# Substitutions in a minibinder against holo-[acyl-carrier-protein] synthase

This site on a Clostridiaceae bacterium's holo-[acyl-carrier-protein] synthase posed a problem of mixed chemistry. Hydrophobic Phe26, Phe50, Leu64 and Met65 lay among charged Arg14, Arg29, Glu54 and Lys58, so a binder had to cover greasy surface without stranding charges. All structures and binding effects here were computed, not measured, and may be mistaken.

Target sequence: MRIKCGLDLVEVSRIEKAIDNGGDNFLTRIYTNSELLACKQNFQSLAGYFAAKEAVAKALGTGLMTQGIKFVDIEIVKDELNAPLVVLAGAAKARYDEMGGQDIAISITHEKEYAAAVCNIVFGERKSDYDR

Starting 92-residue binder: NLKEKLEKDFDKVIKEGKKLGKDPSEKKVEKLKKLAEKFVEKYLEFHGDTESSKRVQKVAEEMVEAAEKFANGEGTKDDYVDLFDYFMVVAP

A model of the two together, with the target as the first chain:
Amino acid sequence: MRIKCGLDLVEVSRIEKAIDNGGDNFLTRIYTNSELLACKQNFQSLAGYFAAKEAVAKALGTGLMTQGIKFVDIEIVKDELNAPLVVLAGAAKARYDEMGGQDIAISITHEKEYAAAVCNIVFGERKSDYDR
Amino acid sequence: NLKEKLEKDFDKVIKEGKKLGKDPSEKKVEKLKKLAEKFVEKYLEFHGDTESSKRVQKVAEEMVEAAEKFANGEGTKDDYVDLFDYFMVVAP
Repeated sequence: MRIKCGLDLVEVSRIEKAIDNGGDNFLTRIYTNSELLACKQNFQSLAGYFAAKEAVAKALGTGLMTQGIKFVDIEIVKDELNAPLVVLAGAAKARYDEMGGQDIAISITHEKEYAAAVCNIVFGERKSDYDR
Repeated sequence: NLKEKLEKDFDKVIKEGKKLGKDPSEKKVEKLKKLAEKFVEKYLEFHGDTESSKRVQKVAEEMVEAAEKFANGEGTKDDYVDLFDYFMVVAP
């Protein structure tokens, strides 16, 4: 059993400036529609979700935009208690499964100027070995 | 001041990157490359050698490489725009 950690810290103003420069196309390339609805244009929330995507990618050992891992492949959703959960798709899911991912957890916090997120992934033996 | 110059250089990269995304050419790629290199140099001077600064440098380099491939027909617009969008978030 192995544990991988990812941590990211994001200035909220970076998200605000990116939205100002990129508009709606930028938002839909970074965030899913579900995420945009949940954040309701709140810059701190959007920064928190961005930090969470970065933290997950770090815990996968790749970073975003490597090995085909896109922003929307790492989706943040809420459970019935409003706790953040991760749904992986595409290349992010493939990487997670290849490494033998067994569980993934995130935590998100933000203040006026900064948002931060942490991700922990529990791995067993590599799943790709038993798939072959 | 250095922060204001950095912000102006960022705006220049964004302006050229948008033009390239809309209508790619080798000339626009060369201009984007020069602007991005100048921006990264000032970014490192202002912010120092940090995890964030290294990420900005890496993303800028990958964005330019994707722009080259897009303009050459060896890469896609989507690959370029994805990296351009990532640059817009990490670099300001």

Each variant was built on the working design, the best so far, and compared with it.

## E7L+E51D+Y86F

In the binder, Glu7 grazed target Lys17, and Glu51 formed a salt bridge with target Lys58. Tyr86, on binder helix 4, nestled against the target's Phe50, Leu64, Met65, Phe71 and Glu54, hydrogen-bonding to the last. The variant was predicted to bind far worse. No reliable pose emerged; removing the tyrosine hydroxyl or shortening the acid could have contributed.

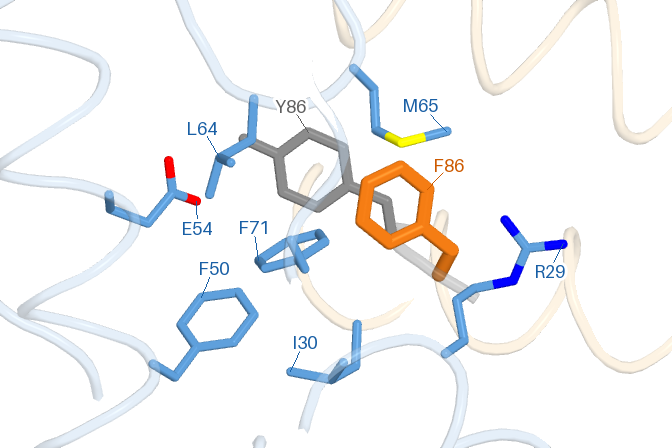
Y86F near target Phe50, Glu54 and Met65, with the old side chain gray, the new orange and target residues blue. Throughout, dashed lines are the polar contacts of just the one model drawn; some don't hold up in repeat predictions, and the text doesn't count them.

## I14M+Y43M

Binder Ile14, on helix 1, brushed target Asn21, while Tyr43, on helix 2, hydrogen-bonded to target Arg14. Predicted affinity diminished. The complex could not be modelled with confidence, and neither methionine could be singled out.

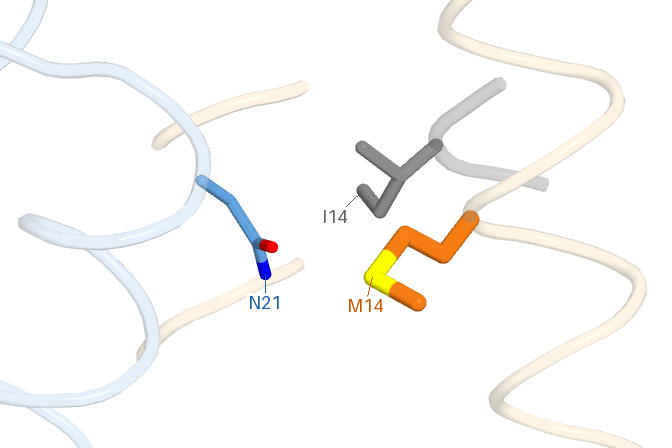
I14M beside target Asn21.

## R55E+M88Q

Arg55, on binder helix 3, bridged to target Asp8 and Glu54 but lay near positive Arg14 and Lys58. Binder Met88, on helix 4, rested on target Asn21 and Gly22. The binder ended up weaker in the prediction. Its placement was uncertain, though an acid facing two target acids was a plausible liability.

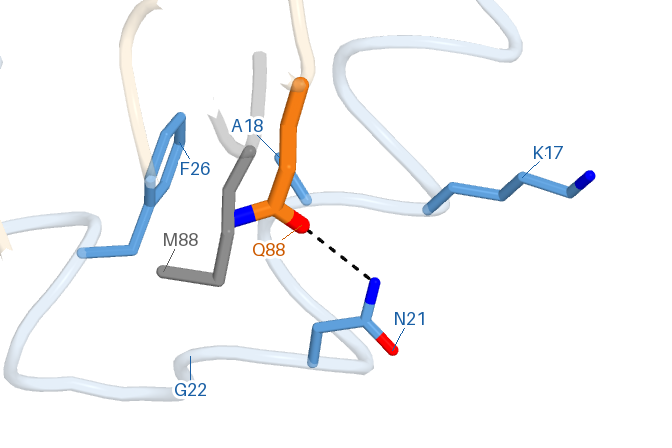
M88Q near target Ala18, Asn21 and Gly22.

## Y43F+R55I+Y86F

These substitutions stripped the polar groups that binder Tyr43 offered target Arg14, Arg55 offered Asp8 and Glu54, and Tyr86 offered Glu54. The variant was expected to bind worse. No trustworthy pose resulted, but leaving target Glu54 without either partner may have been costly.

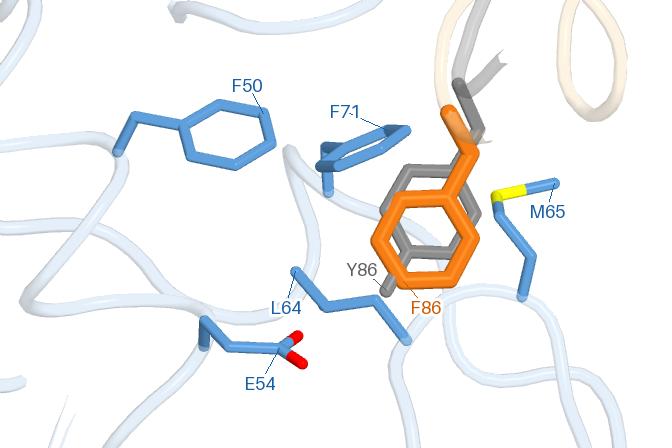
Y86F among target Phe50, Glu54, Leu64, Met65 and Phe71.

## F10N

Binder Phe10, on helix 1, only skimmed target Asn21. Predicted affinity was roughly retained, and the working design stayed unchanged. Asn10 skimmed target Lys17 instead, suggesting that the ring had contributed little.

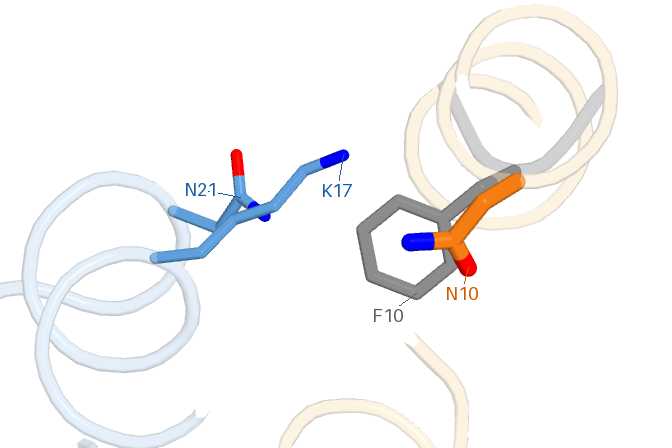
F10N near target Lys17 and Asn21.

## E7G

Glu7, on binder helix 1, made glancing contact with target Lys17. With glycine, modelled binding ended up about as before, and the substitution was not kept. Gly7 had no steady contact, and the hydrogen bonds from binder Tyr43 and Ser52 to target Arg14 vanished, so these seemed dispensable.

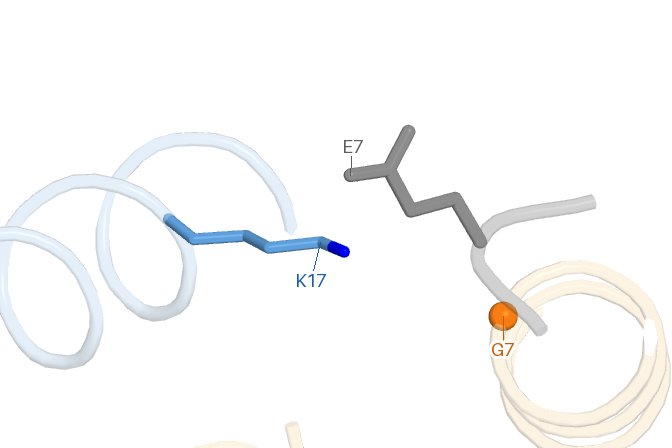
E7G near target Lys17.

## V90I

Val90, on binder helix 4, lightly touched target Arg14 and Glu54. The variant was predicted to bind about equally and was set aside. Ile90 hydrogen-bonded to Arg14 through its backbone, which required no particular side chain.

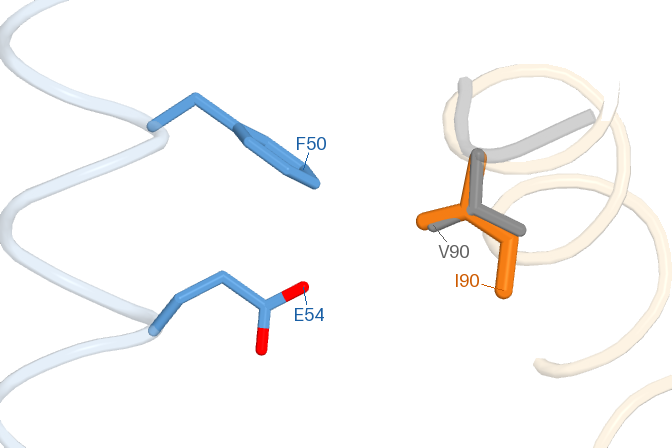
V90I near target Phe50 and Glu54.

## K18A

Lys18, on binder helix 1, donated a hydrogen bond to the backbone of target Asn21. Computed affinity fell. No dependable pose remained; since alanine could not make that bond, the lysine probably helped position the binder.

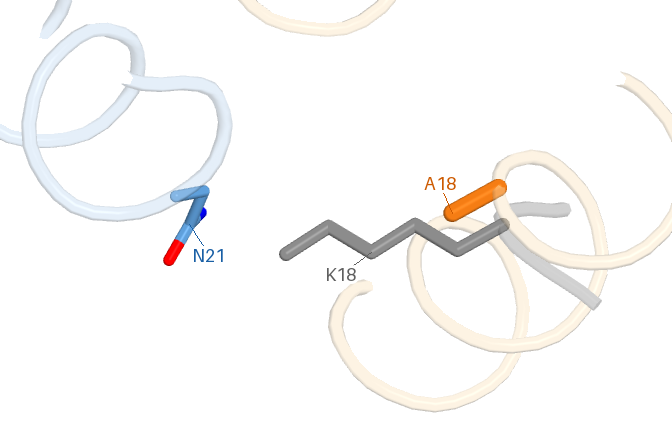
K18A beside target Asn21.

## R55K+V81L

Binder Arg55 paired with target Asp8 and Glu54 near Arg14 and Lys58, while Val81, on helix 4, leaned on target Arg29. Predicted binding ended up better, and this became the working design. Lys55 kept the Glu54 bridge and remained near Lys58, but no longer neighboured Asp8 or Arg14. Leu81 still met Arg29, while binder Tyr43 and Ser52 released Arg14. Reduced repulsion or fuller packing could have explained the gain.

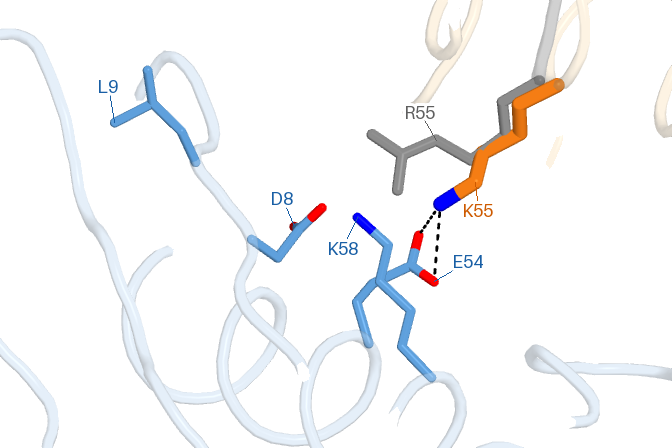
R55K near target Asp8, Glu54 and Lys58.

## F10Y

Binder Phe10 still only brushed target Asn21. The variant was predicted to bind better and was carried forward. Tyr10 settled against target Lys17, as did binder Pro92. Given the neutral result with asparagine, the benefit perhaps required both a ring's reach and a polar tip.

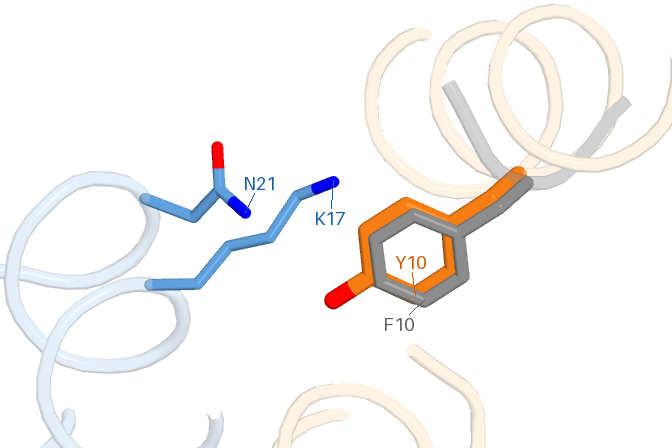
F10Y near target Lys17 and Asn21.

## M88H

Binder Met88 covered target Ala18, Asn21 and Gly22. Predicted affinity dropped sharply. His88 retained only Asn21, and binder Tyr10 and Ile14 lost their hold on target Lys17 and Asn21. A rigid, polar ring probably fitted poorly against these small helical residues.

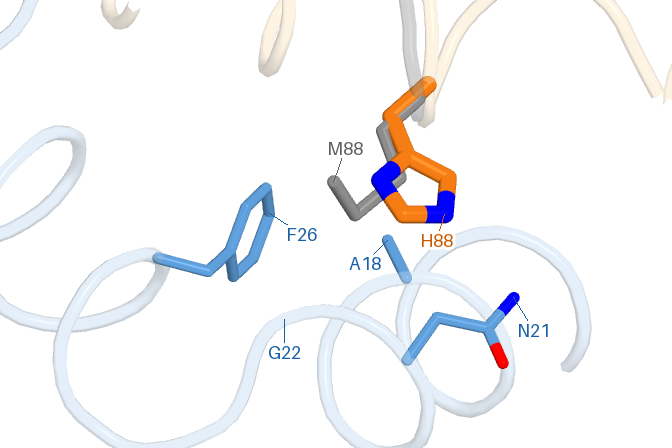
M88H near target Ala18, Asn21 and Gly22.

## D85M

Asp85, on binder helix 4, lay against target Phe26 and formed a salt bridge with Arg29. The binder ended up stronger in the prediction, so the substitution was kept. Met85 spread across target Asn25, Phe26 and Arg29; binder Val89 gained target Arg14 and Ile15, and Tyr10 hydrogen-bonded to Asn21. Hydrophobic cover apparently suited Phe26 better than a carboxylate did, while other binder acids still served Arg29.

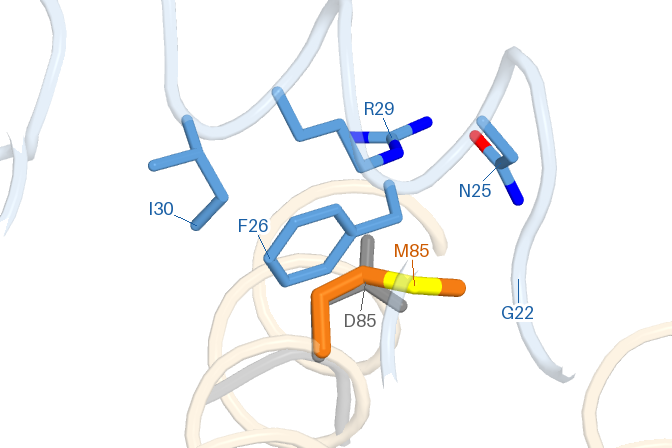
D85M near target Asn25, Phe26 and Arg29.

## D82N

Asp82, on binder helix 4, bridged to target Arg29 and touched Met65. The variant was expected to bind about equally and was not adopted. Asn82 hydrogen-bonded to Arg29 and kept Met65, suggesting that a similarly sized neutral partner sufficed.

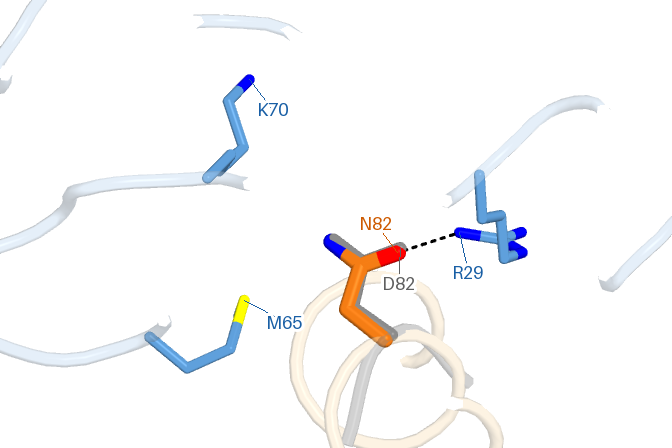
D82N near target Arg29, Met65 and Lys70.

## D11E+L81D+V89Q

Binder Asp11, on helix 1, grazed target Lys17, and Leu81 lay on Arg29. Val89, on helix 4, sat among target Arg14, Ile15, Ala18, Phe26 and Phe50. Modelled affinity declined. Glu11 remained peripheral, and Asp81 gained a salt bridge to Arg29, but Gln89 lost Arg14 and Ala18. Putting an amide in that hydrophobic patch was the likeliest cost, though it was not tested alone.

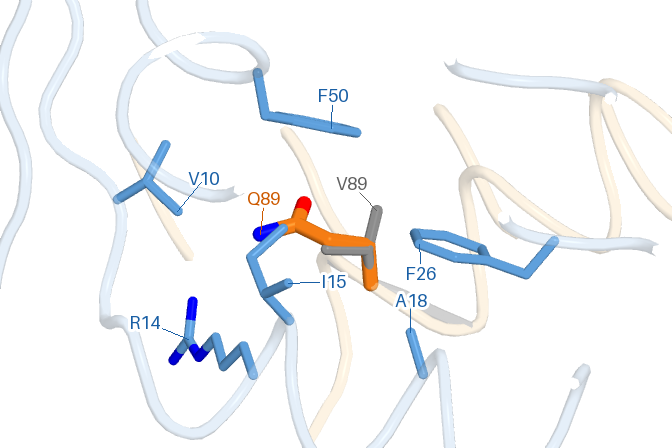
V89Q among target Ile15, Ala18, Phe26 and Phe50.

## K58R+M88L+P92Q

The binder's own Lys58, on helix 3, brushed target Thr66. Met88 covered target Ala18, Asn21 and Gly22, and terminal Pro92 touched Lys17. Predicted binding ended up better, and all three were carried forward. Arg58 lay against Thr66 and hydrogen-bonded to the backbone of target Leu64. Leu88 kept Ala18 and Asn21, while Gln92 contacted Arg14 and Lys17 and bonded to the Arg14 backbone. Binder Met85 gained target Gly22 and Ile30, although Tyr10 and Ile14 lost their contacts. The new hydrogen bonds may have helped, but credit could not be divided.

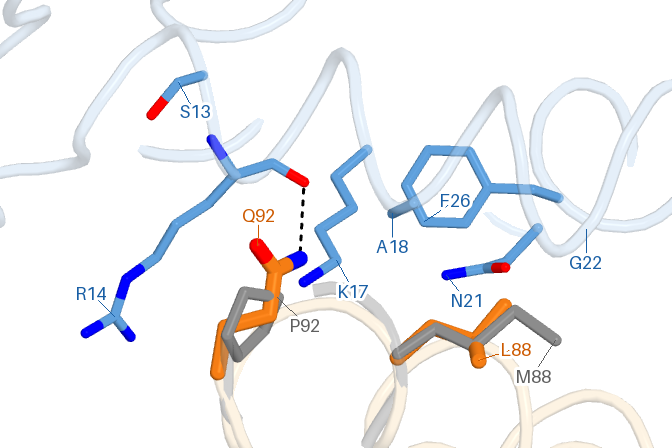
M88L+P92Q near target Arg14, Lys17, Ala18 and Asn21.

## D82Y+L88M

Binder Asp82 paired with target Arg29 beside Met65, and Leu88 rested on Ala18 and Asn21. The variant was predicted to bind worse. Tyr82 touched Arg29, Met65 and Lys70 without a salt bridge, and Met88 regained Gly22. Binder helix 1 recovered contacts, but Arg58 lost target Leu64 and Thr66, perhaps because the bulky ring shifted the binder.

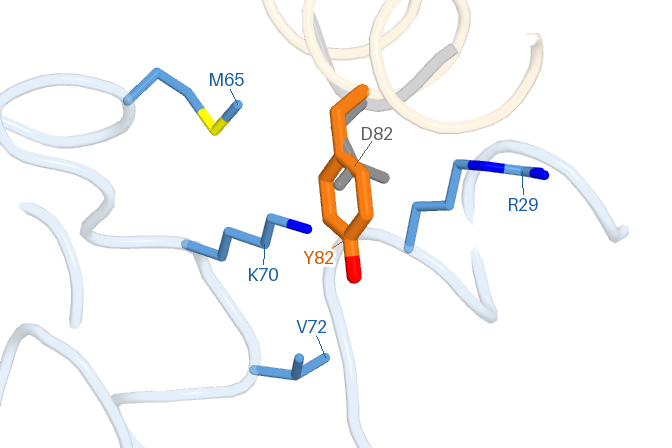
D82Y near target Arg29, Met65 and Lys70.

## D82Q+Q92M

Binder Asp82 again held target Arg29, while Gln92 hydrogen-bonded to the backbone of target Arg14. Computed affinity diminished. Both replacements stayed in contact but lost those polar links; binder Val90 also lost its backbone bond to Arg14, and Met85 left target Ile30. Unlike asparagine, glutamine may have been too long at 82, though Q92M could equally have been responsible.

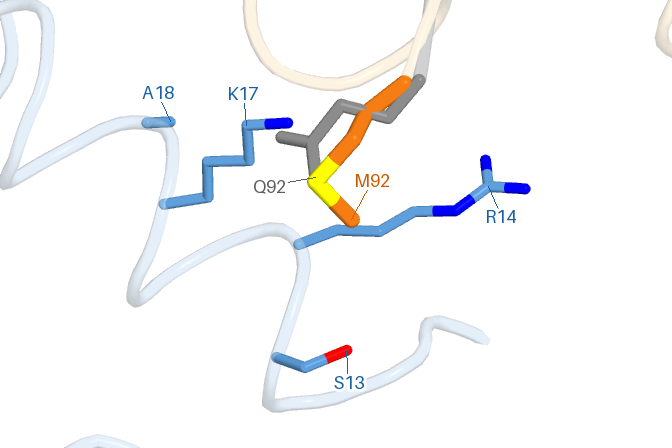
Q92M near target Arg14 and Lys17.

## The final design

The best design carried F10Y+R55K+K58R+V81L+D85M+M88L+P92Q. It was predicted to bind far better than the starting binder, with a confidently modelled interface.

Final sequence: NLKEKLEKDYDKVIKEGKKLGKDPSEKKVEKLKKLAEKFVEKYLEFHGDTESSKKVQRVAEEMVEAAEKFANGEGTKDDYLDLFMYFLVVAQ

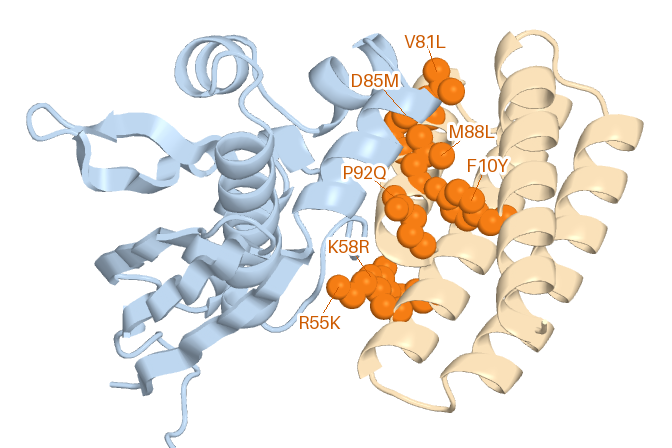
The final complex, with the target pale blue, the binder pale orange and side chains differing from the start as orange spheres.

## What the target wanted

The predictions favored a largely hydrophobic face on binder helix 4: Met85 over target Phe26, Val89 against Ile15, Phe26 and Phe50, Leu88 on Ala18 and Asn21, and Leu83 on Met65. Tyr86 combined aromatic packing with a hydrogen bond to target Glu54. Beside this face, target Arg29 was met by binder Asp78, Leu81 and a short polar residue at 82.

Around the edges, they favored binder Lys55 opposite target Glu54, and Lys18, Arg58 and Gln92 donating hydrogen bonds to the target backbone. Tyr10 helped when introduced, although its contacts did not persist.

The clearest things to avoid were histidine at binder position 88 and alanine at 18. Evidence from combined substitutions also argued, less firmly, against removing the Tyr86 hydroxyl, losing the positive charge at 55, making 89 polar, enlarging 82 or placing methionine at 92.